The target was dynein light chain roadblock, a small subunit of the eukaryotic dynein motor. Its binding site combined two helices with the neighbouring strands and loops.

Target sequence: MAEVEETLKRIQSQKGVQGIIVVNSEGIPIKSTVDNSTTVQYAGLMHSFIMKARSTVRDIDPQNDLTFLRIRSKKNEIMIAPDKDYFLIVIQNPTE

Starting antibody Fv: VH: QVQLVQSGAEVKKPGASVKVSCKASGYTFKKSYINWVRQAPGQGLEWMGWIFAEFQLIDYAQKVQGRVTMTADTSTSTAYMDLRSLRSDDTAVYYCARGDEDDVYGIIDVWGQGTTVTVSS VL: DIVMTQTPLSLSVTPGQPASISCKSSQSLQSSNGIIFLYWYLQKPGQPPQLLIYEVSNLSSGVPDRFSGSGSGTDFTLKISRVEAEDVGIYYCMQDLLTQRTFGQGTKVEIK

Predicted structure:
Amino acid sequence: MAEVEETLKRIQSQKGVQGIIVVNSEGIPIKSTVDNSTTVQYAGLMHSFIMKARSTVRDIDPQNDLTFLRIRSKKNEIMIAPDKDYFLIVIQNPTE
Amino acid sequence: QVQLVQSGAEVKKPGASVKVSCKASGYTFKKSYINWVRQAPGQGLEWMGWIFAEFQLIDYAQKVQGRVTMTADTSTSTAYMDLRSLRSDDTAVYYCARGDEDDVYGIIDVWGQGTTVTVSS
Amino acid sequence: DIVMTQTPLSLSVTPGQPASISCKSSQSLQSSNGIIFLYWYLQKPGQPPQLLIYEVSNLSSGVPDRFSGSGSGTDFTLKISRVEAEDVGIYYCMQDLLTQRTFGQGTKVEIK
């Protein structure tokens, strides 16, 4: 939990953050700053997505490991980062 | 233990503003939501909005959008609700209520004592 | 906004008799992982509201087991198996699925 808290502090200083969701290794949300419908939806979808992305990176090069995943869409950008036993999901404004 | 203590009753004229405070103790204020809910005399509960203090993330109820400002001071563990351009139908008891910091879904579990705001000519 | 409709709006009960309160939502309160974001609050006379039941059927700490909640989709029920004097007040259902939290109109429970 202290690790999660310290990661949240680093994100707090970033501009354009719309929401933050922290999930455990099983994809269960443990911290959220957004509504419950969004929390549940993003936790499940993004956990599945990052696990697939992680395996893809390792299948291409077994000596490599995913550090983060960024999904940019018309309305927002979603950053997903593994942090030891947790996955951090950040919803933010699109980068120009 | 967990406690929310609100500021005292206010009497205002139409067109004025009111700022209600809510001081939290017994838990980690910045890690949870503070909700504001009002109740007009003889009426039900009406959610006004919420604030997550650490990241300054705020959502307002559509009915009061544009007239309300919610703020939080993490150094004093105090949330504020400022309602402007008061009308007689803003006469109500205003409650602050926290979302449980140990629950990811922020279950609203502890309420302040309420602050009566009376708007009269 | 999700509209929450309670029936009845007022209920007069003989002590020791059961009571039942209905709450209907204008849309499903079930999330994609199956959690249903429906809550019940009791506001006793002269007091702020207090949480009774969270997520349809889970009793809040200290709430007697004569209270129970049930329902799914859009239809929910709060039951009191034997009403006691301390149960007098206004009962509200509330949804917390979407950003705009909404309450039912309230059901006033009185002792006959």
């Amino acid at each position: 939990m202290a690790e999660v808290e310290e990661t949240l502090k680093r994100i707090q200083s970033q501009k354009g953050v719309q929401g933050i969701i922290v999930v455990n290794s099983e994809g269960i949300p443990i911290k959220s700053t957004v509504d419950n419908s969004t929390t549940v939806q993003y936790a499940g979808l993004m956990h599945s997505f990052i696990m697939k992305a992680r395996s893809t990176v390792r299948d291409i090069d077994p000596q490599n490991d995913l550090t983060f995943l960024r999904i940019r869409s018309k309305k927002n950008e979603i950053m997903i980062a593994p942090d030891k036993d947790y996955f951090l999901i950040v919803i933010q404004n699109p980068t120009e | 233990q967990v406690q929310l203590v609100q500021s005292g009753a206010e009497v205002k004229k139409p067109g004025a503003s009111v700022k209600v405070s809510c001081k939290a103790s017994g838990y980690t204020f910045k890690k949870s939501y503070i909700n504001w809910v009002r109740q007009a005399p003889g009426q039900g509960l009406e959610w006004m909005g919420w604030i997550f203090a650490e990241f300054q993330l705020i959502d307002y109820a559509q009915k009061v959008q544009g007239r309300v400002t919610m703020t939080a001071d993490t150094s004093t563990s105090t949330a504020y609700m400022d309602l402007r351009s008061l009308r007689s139908d803003d006469t109500a008891v205003y409650y602050c209520a926290r979302g449980d910091e140990d629950d990811v879904y922020g279950i609203i579990d502890v309420w302040g004592q309420g602050t009566t705001v009376t708007v009269s000519s | 906004d999700i509209v929450m409709t309670q029936t009845p709006l007022s209920l007069s009960v003989t002590p020791g008799q059961p009571a039942s309160i209905s709450c209907k939502s204008s849309q499903s309160l079930q999330s994609s992982n199956g959690i249903i974001f429906l809550y019940w609050y009791l506001q006793k006379p002269g007091q702020p509201p207090q949480l009774l039941i969270y997520e349809v059927s889970n009793l809040s700490s200290g709430v007697p087991d004569r209270f129970s909640g049930s329902g799914s989709g859009t239809d929910f029920t709060l039951k009191i198996s034997r009403v006691e004097a301390e149960d007098v007040g206004i009962y509200y259902c509330m949804q917390d699925l979407l950003t705009q939290r909404t309450f039912g109109q309230g059901t006033k429970v009185e002792i006959k």

The prefixes H: and L: mark the antibody's heavy and light chains, each numbered sequentially; unprefixed residues belong to the target. Each round modified the best design so far, called the reference, and was compared with it. All structures and outcomes here were predicted computationally, and none was checked by experiment.

## Round 1

The substitution H:p.Tyr105Trp enlarged a CDR-H3 ring that rested against the target's helical Asn36 and Val40. It was predicted to be deleterious. The variant could not be placed reliably on the target, but the indole may have been too bulky.

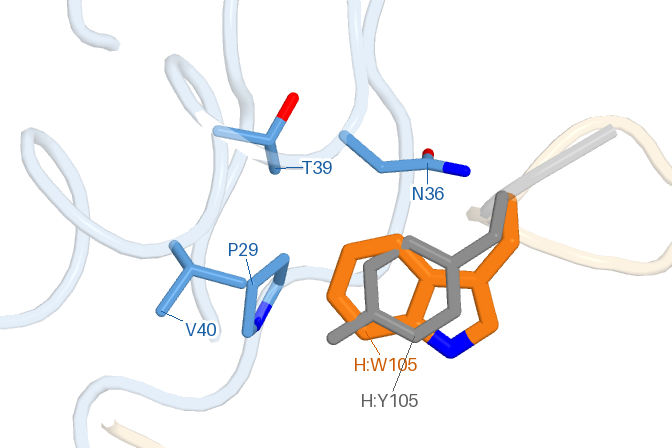
H:p.Tyr105Trp, with the old side chain gray, the new one orange, and target Asn36 and Val40 blue. These views use one predicted model apiece and draw its polar contacts as dashes; the description keeps to bonds found in a majority of the models.

## Round 2

In CDR-H1, H:p.Lys31Glu reversed the charge of a lysine that lay against Glu5 and formed a salt bridge with it. The change was predicted to be neutral and was not retained. The glutamate faced a like charge in Glu5 but paired with target Lys31, while H:Tyr105 gained contact with Pro29. These effects plausibly cancelled out.

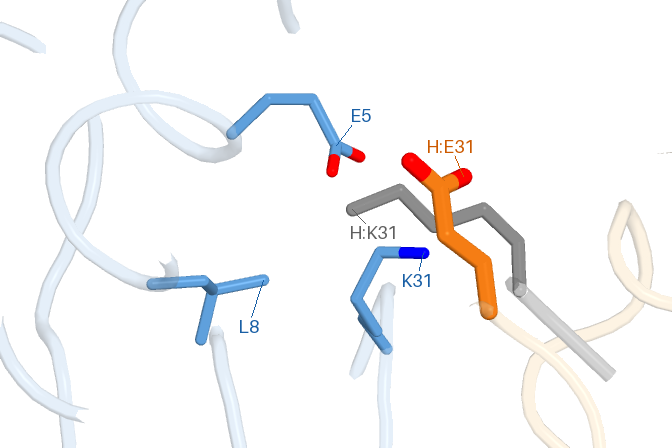
H:p.Lys31Glu with target Glu5, Leu8 and Lys31.

## Round 3

H:p.Glu54Asn shortened and neutralized a CDR-H2 residue whose backbone hydrogen-bonded to Gln12. The variant was inferior by the score, and its binding geometry was uncertain. Asparagine offers the same backbone groups, so that contact did not explain the result.

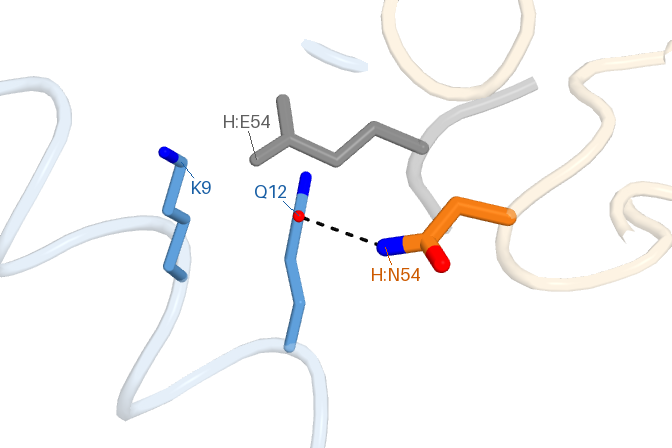
H:p.Glu54Asn beside target Lys9 and Gln12.

## Round 4

L:p.Phe37Gln put a polar amide in place of a CDR-L1 ring that touched Asn36 and Val40. This was predicted to be harmful. No dependable complex emerged; glutamine probably covered the helix less well than a flat, nonpolar ring.

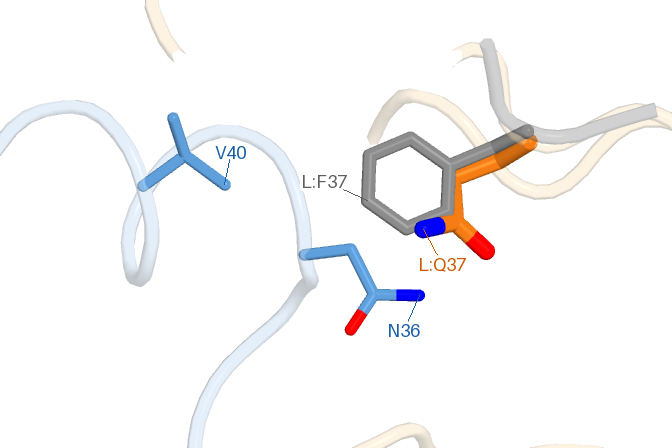
L:p.Phe37Gln overlaid on the reference pose, with target Asn36 and Val40.

## Round 5

In the same loop, L:p.Ser31Asn introduced a larger polar group where serine met Val40. By the score, it was inferior. Its contacts could not be assigned, though an amide may have been a poor partner for valine's methyl groups.

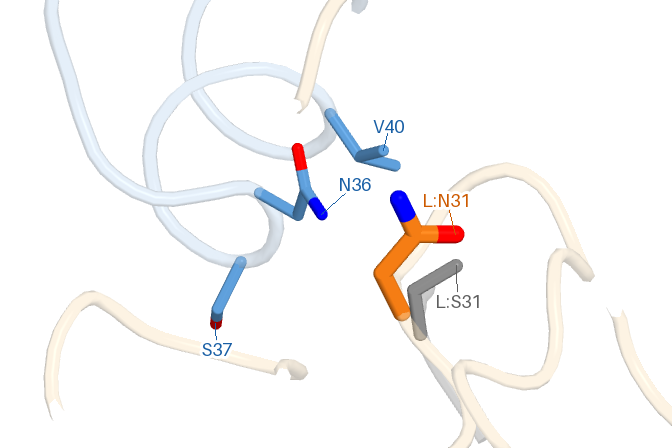
L:p.Ser31Asn near target Asn36, Ser37 and Val40.

## Round 6

L:p.Phe37Arg exchanged the ring against Asn36 and Val40 for a long, charged side chain. The predicted effect was deleterious, with no trustworthy placement. Together with the glutamine result, this suggested a preference for nonpolar or aromatic character here.

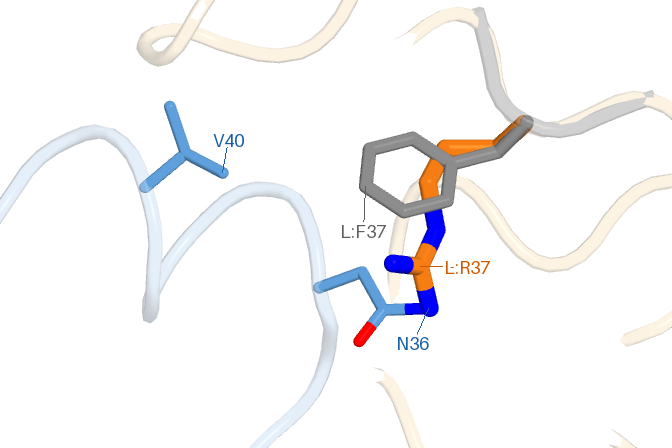
L:p.Phe37Arg superimposed on the reference pose, beside target Asn36 and Val40.

## Round 7

H:p.Tyr105Leu removed the heavy-chain ring contacting Asn36 and Val40, while L:p.Thr99Lys added a positive charge where CDR-L3 grazed Asp35. The pair was inferior by the score, and its orientation remained unclear. Lost aromatic packing could have contributed, but neither substitution was tried alone.

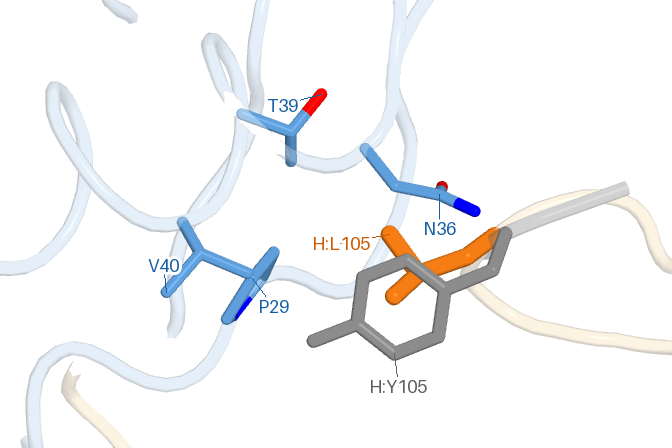
H:p.Tyr105Leu with target Pro29, Asn36, Thr39 and Val40.

## Round 8

L:p.Ser31Pro replaced the serine touching Val40 with a conformationally restricted residue. It was predicted to be harmful. Although the structure was too uncertain to show why, proline lacks a backbone NH and might have distorted CDR-L1.

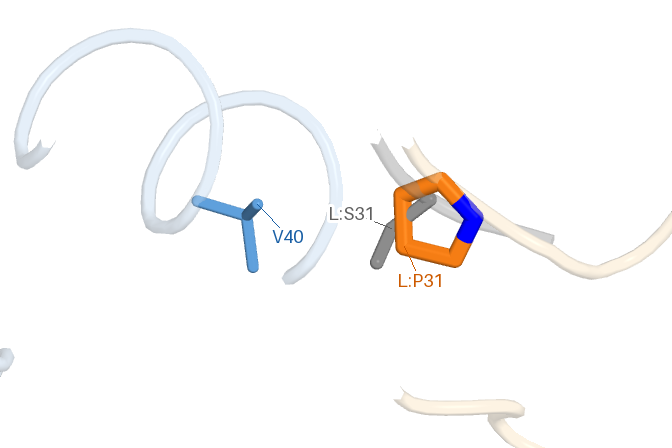
L:p.Ser31Pro next to target Val40.

## Round 9

L:p.Asn33Trp placed a large aromatic group where a compact CDR-L1 amide leaned on Val40. The result was inferior by the score. No convincing arrangement was found, perhaps because the space beside the helix could not accommodate tryptophan.

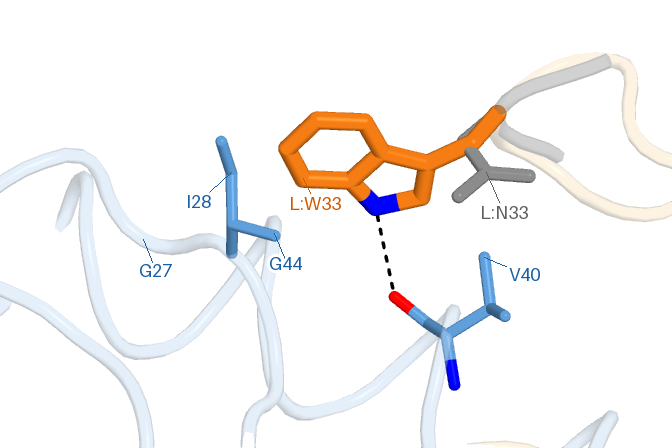
L:p.Asn33Trp among target Gly27, Ile28, Val40 and Gly44.

## Round 10

H:p.Trp50His shrank a CDR-H2 ring that brushed Val34, and H:p.Val104Met lengthened a CDR-H3 residue nestled against Pro29, Ile30 and Lys31. Together they were predicted to be deleterious. With two changes and no reliable geometry, the cause stayed unresolved.

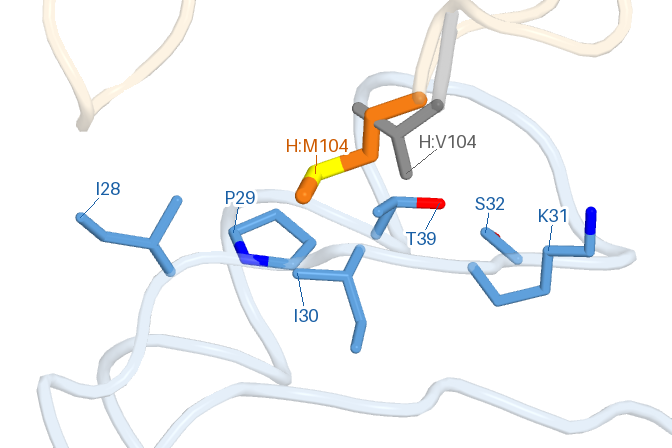
H:p.Val104Met overlaid on the reference pose, with target Pro29, Ile30 and Lys31.

## Round 11

H:p.Val104Leu added one carbon to the side chain contacting Pro29, Ile30 and Lys31. This variant was inferior by the score and could not be positioned with confidence. Both residues are hydrophobic, so valine's short, beta-branched shape probably mattered.

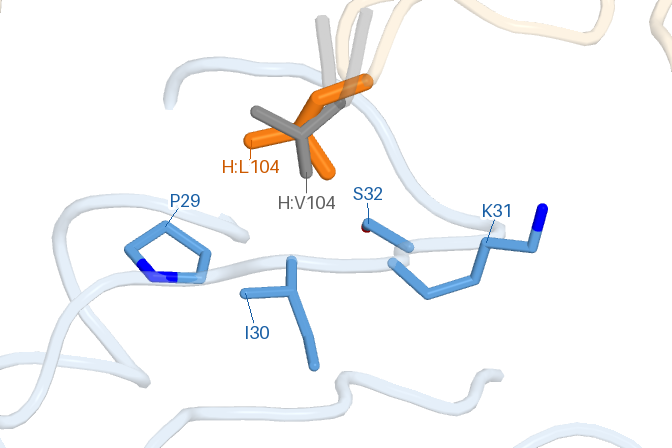
H:p.Val104Leu beside target Pro29 through Ser32.

## Round 12

H:p.Val104Gly removed the side chain lying on Pro29 through Lys31, and H:p.Tyr105Thr trimmed its neighbour at Asn36 and Val40. The combination was predicted to be harmful. Its binding mode was undefined, possibly because CDR-H3 had lost too much packing surface.

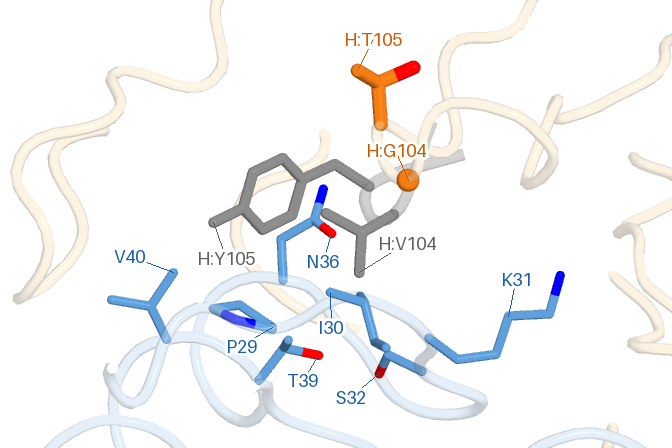
H:p.Val104Gly and H:p.Tyr105Thr laid onto the reference pose, with target Pro29 through Ser32, Asn36 and Val40.

## Round 13

H:p.Phe52Ser took away a CDR-H2 ring that sat against Thr33, while L:p.Ser32Tyr added a ring where serine skimmed Val40 and Gln41. By the score the pair was inferior, so the starting design remained the reference. No credible complex was obtained; either lost packing or added bulk might have been responsible.

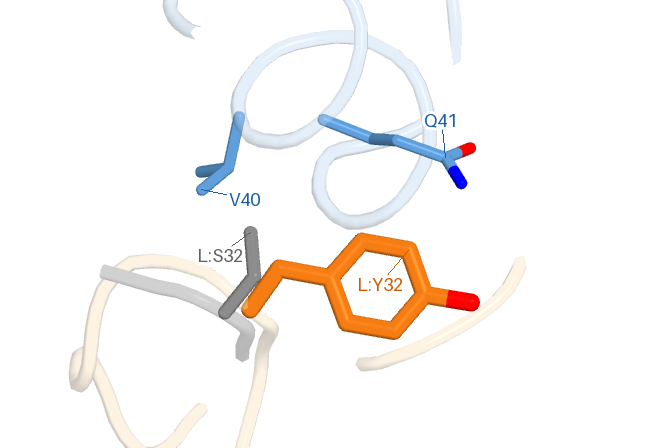
L:p.Ser32Tyr superimposed on the reference pose, near target Val40 and Gln41.

## Round 14

H:p.Tyr33His put a smaller ring in CDR-H1, where tyrosine contacted Thr33 and hydrogen-bonded to the backbone of Ser32, Thr33 and Val34. The variant was far superior by the score and became the reference.

Histidine kept the packing and backbone bond at Thr33 but gave up the other bonds. H:Trp50 now settled against Val34 and Asp35, and H:Leu57 reached Gln18, although H:Lys31 lost its packing against Glu5. The smaller ring may have let CDR-H2 fit more closely, which would illustrate how overall fit can outweigh individual hydrogen bonds.

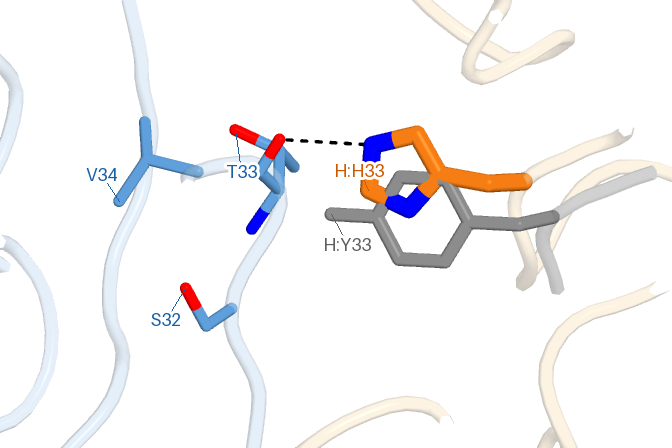
H:p.Tyr33His with target Ser32, Thr33 and Val34.

## Round 15

With H:His33 in place, H:p.Val104Gly stripped the side chain touching Pro29 through Lys31, and L:p.Ser31Leu enlarged the residue at Val40. The pair was predicted to be strongly deleterious and was dropped. Its contacts were indeterminate. Glycine could have left a gap and loosened CDR-H3, though this round did not separate the two substitutions.

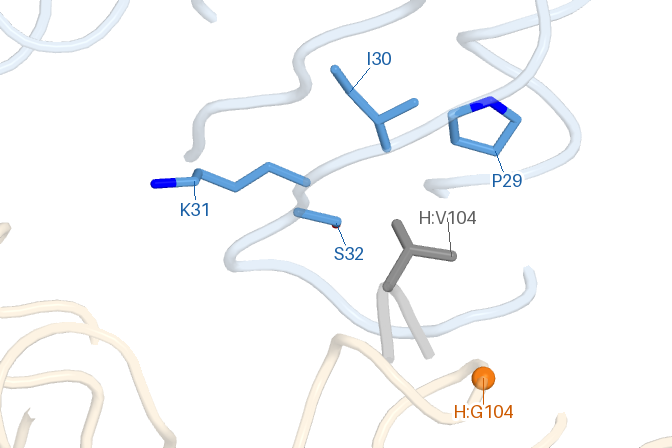
H:p.Val104Gly overlaid on the reference pose, beside target Pro29 through Ser32.

## Round 16

H:p.Phe52Tyr added a hydroxyl to the ring against Thr33, while L:p.Ser31Leu again replaced the serine at Val40. This combination was predicted to be beneficial, and both substitutions joined the reference.

H:Tyr52 preserved the Thr33 contact, and L:Leu31 covered Ser37 as well as Val40. The backbone of H:Lys31 gained a hydrogen bond to target Lys31, whereas L:Phe37 lost contact with Val40. Broader nonpolar coverage by leucine may have helped, but neither substitution could be credited alone. Leucine's acceptance here also pointed to glycine as the likelier problem in round 15.

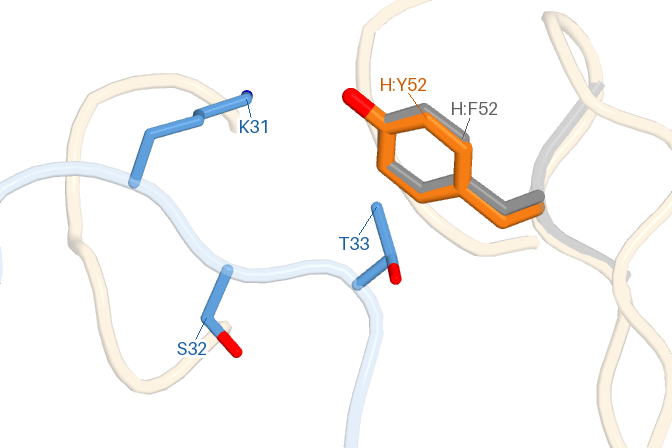
H:p.Phe52Tyr near target Lys31, Ser32 and Thr33.

## Round 17

H:p.Val104Tyr set a large ring where valine met Pro29, Ile30 and Lys31. It was far inferior by the score and was not kept. Tyrosine retained those partners and added Thr39, so the contacts alone did not explain the decline. Its bulk may have strained a fit that suited valine.

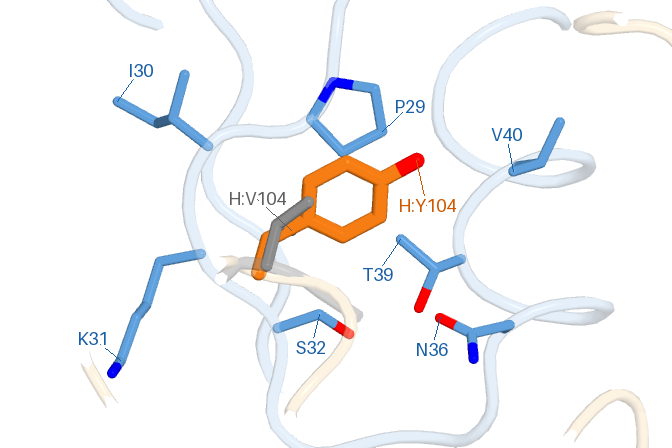
H:p.Val104Tyr with target Pro29, Ile30, Lys31 and Thr39.

## The resulting design

The best design came from round 16 and carried H:p.Tyr33His, H:p.Phe52Tyr and L:p.Ser31Leu. It was far superior to the start by the score, and its interface was predicted with moderate confidence.

Final sequence: VH: QVQLVQSGAEVKKPGASVKVSCKASGYTFKKSHINWVRQAPGQGLEWMGWIYAEFQLIDYAQKVQGRVTMTADTSTSTAYMDLRSLRSDDTAVYYCARGDEDDVYGIIDVWGQGTTVTVSS VL: DIVMTQTPLSLSVTPGQPASISCKSSQSLQLSNGIIFLYWYLQKPGQPPQLLIYEVSNLSSGVPDRFSGSGSGTDFTLKISRVEAEDVGIYYCMQDLLTQRTFGQGTKVEIK

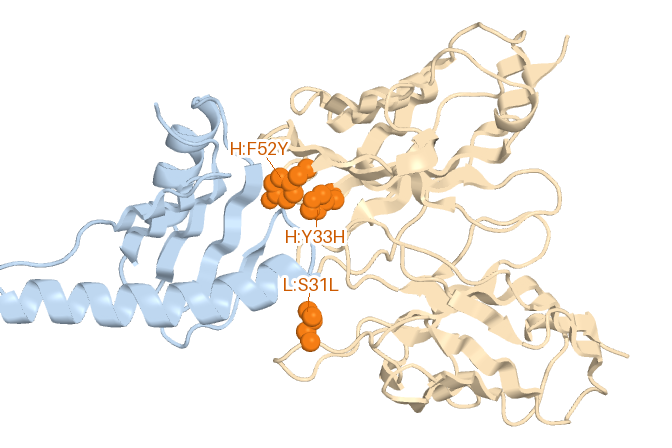
The whole complex, with the target pale blue, the binder pale orange, and the side chains of H:His33, H:Tyr52 and L:Leu31 as orange spheres.

Around target Thr33 to Asp35, the predictions favored a compact, hydrogen-bonding ring at H:His33, the only substitution that helped on its own, flanked by aromatic H:Trp50 and H:Tyr52. Nonpolar H:Phe55 covered Leu8, Ile11, Gln12 and Ile20, and H:Leu57 met Gln18 and Thr33, although neither was varied. Glutamate was preferred to asparagine at H:54, while H:31 tolerated either charge.

Along Pro29 to Lys31, the predictions favored short, branched H:Val104. The helix spanning Asn36 to Val40 was best matched by the rings of H:Tyr105 and L:Phe37, compact L:Asn33 and, in combination with H:Tyr52, nonpolar L:Leu31. CDR-L3 added hydrogen bonds from Asp35 to Ser37. The predictions argued against resizing H:Val104 or H:Tyr105, putting polar or charged residues at L:37, using asparagine or proline at L:31, and introducing tryptophan at L:33.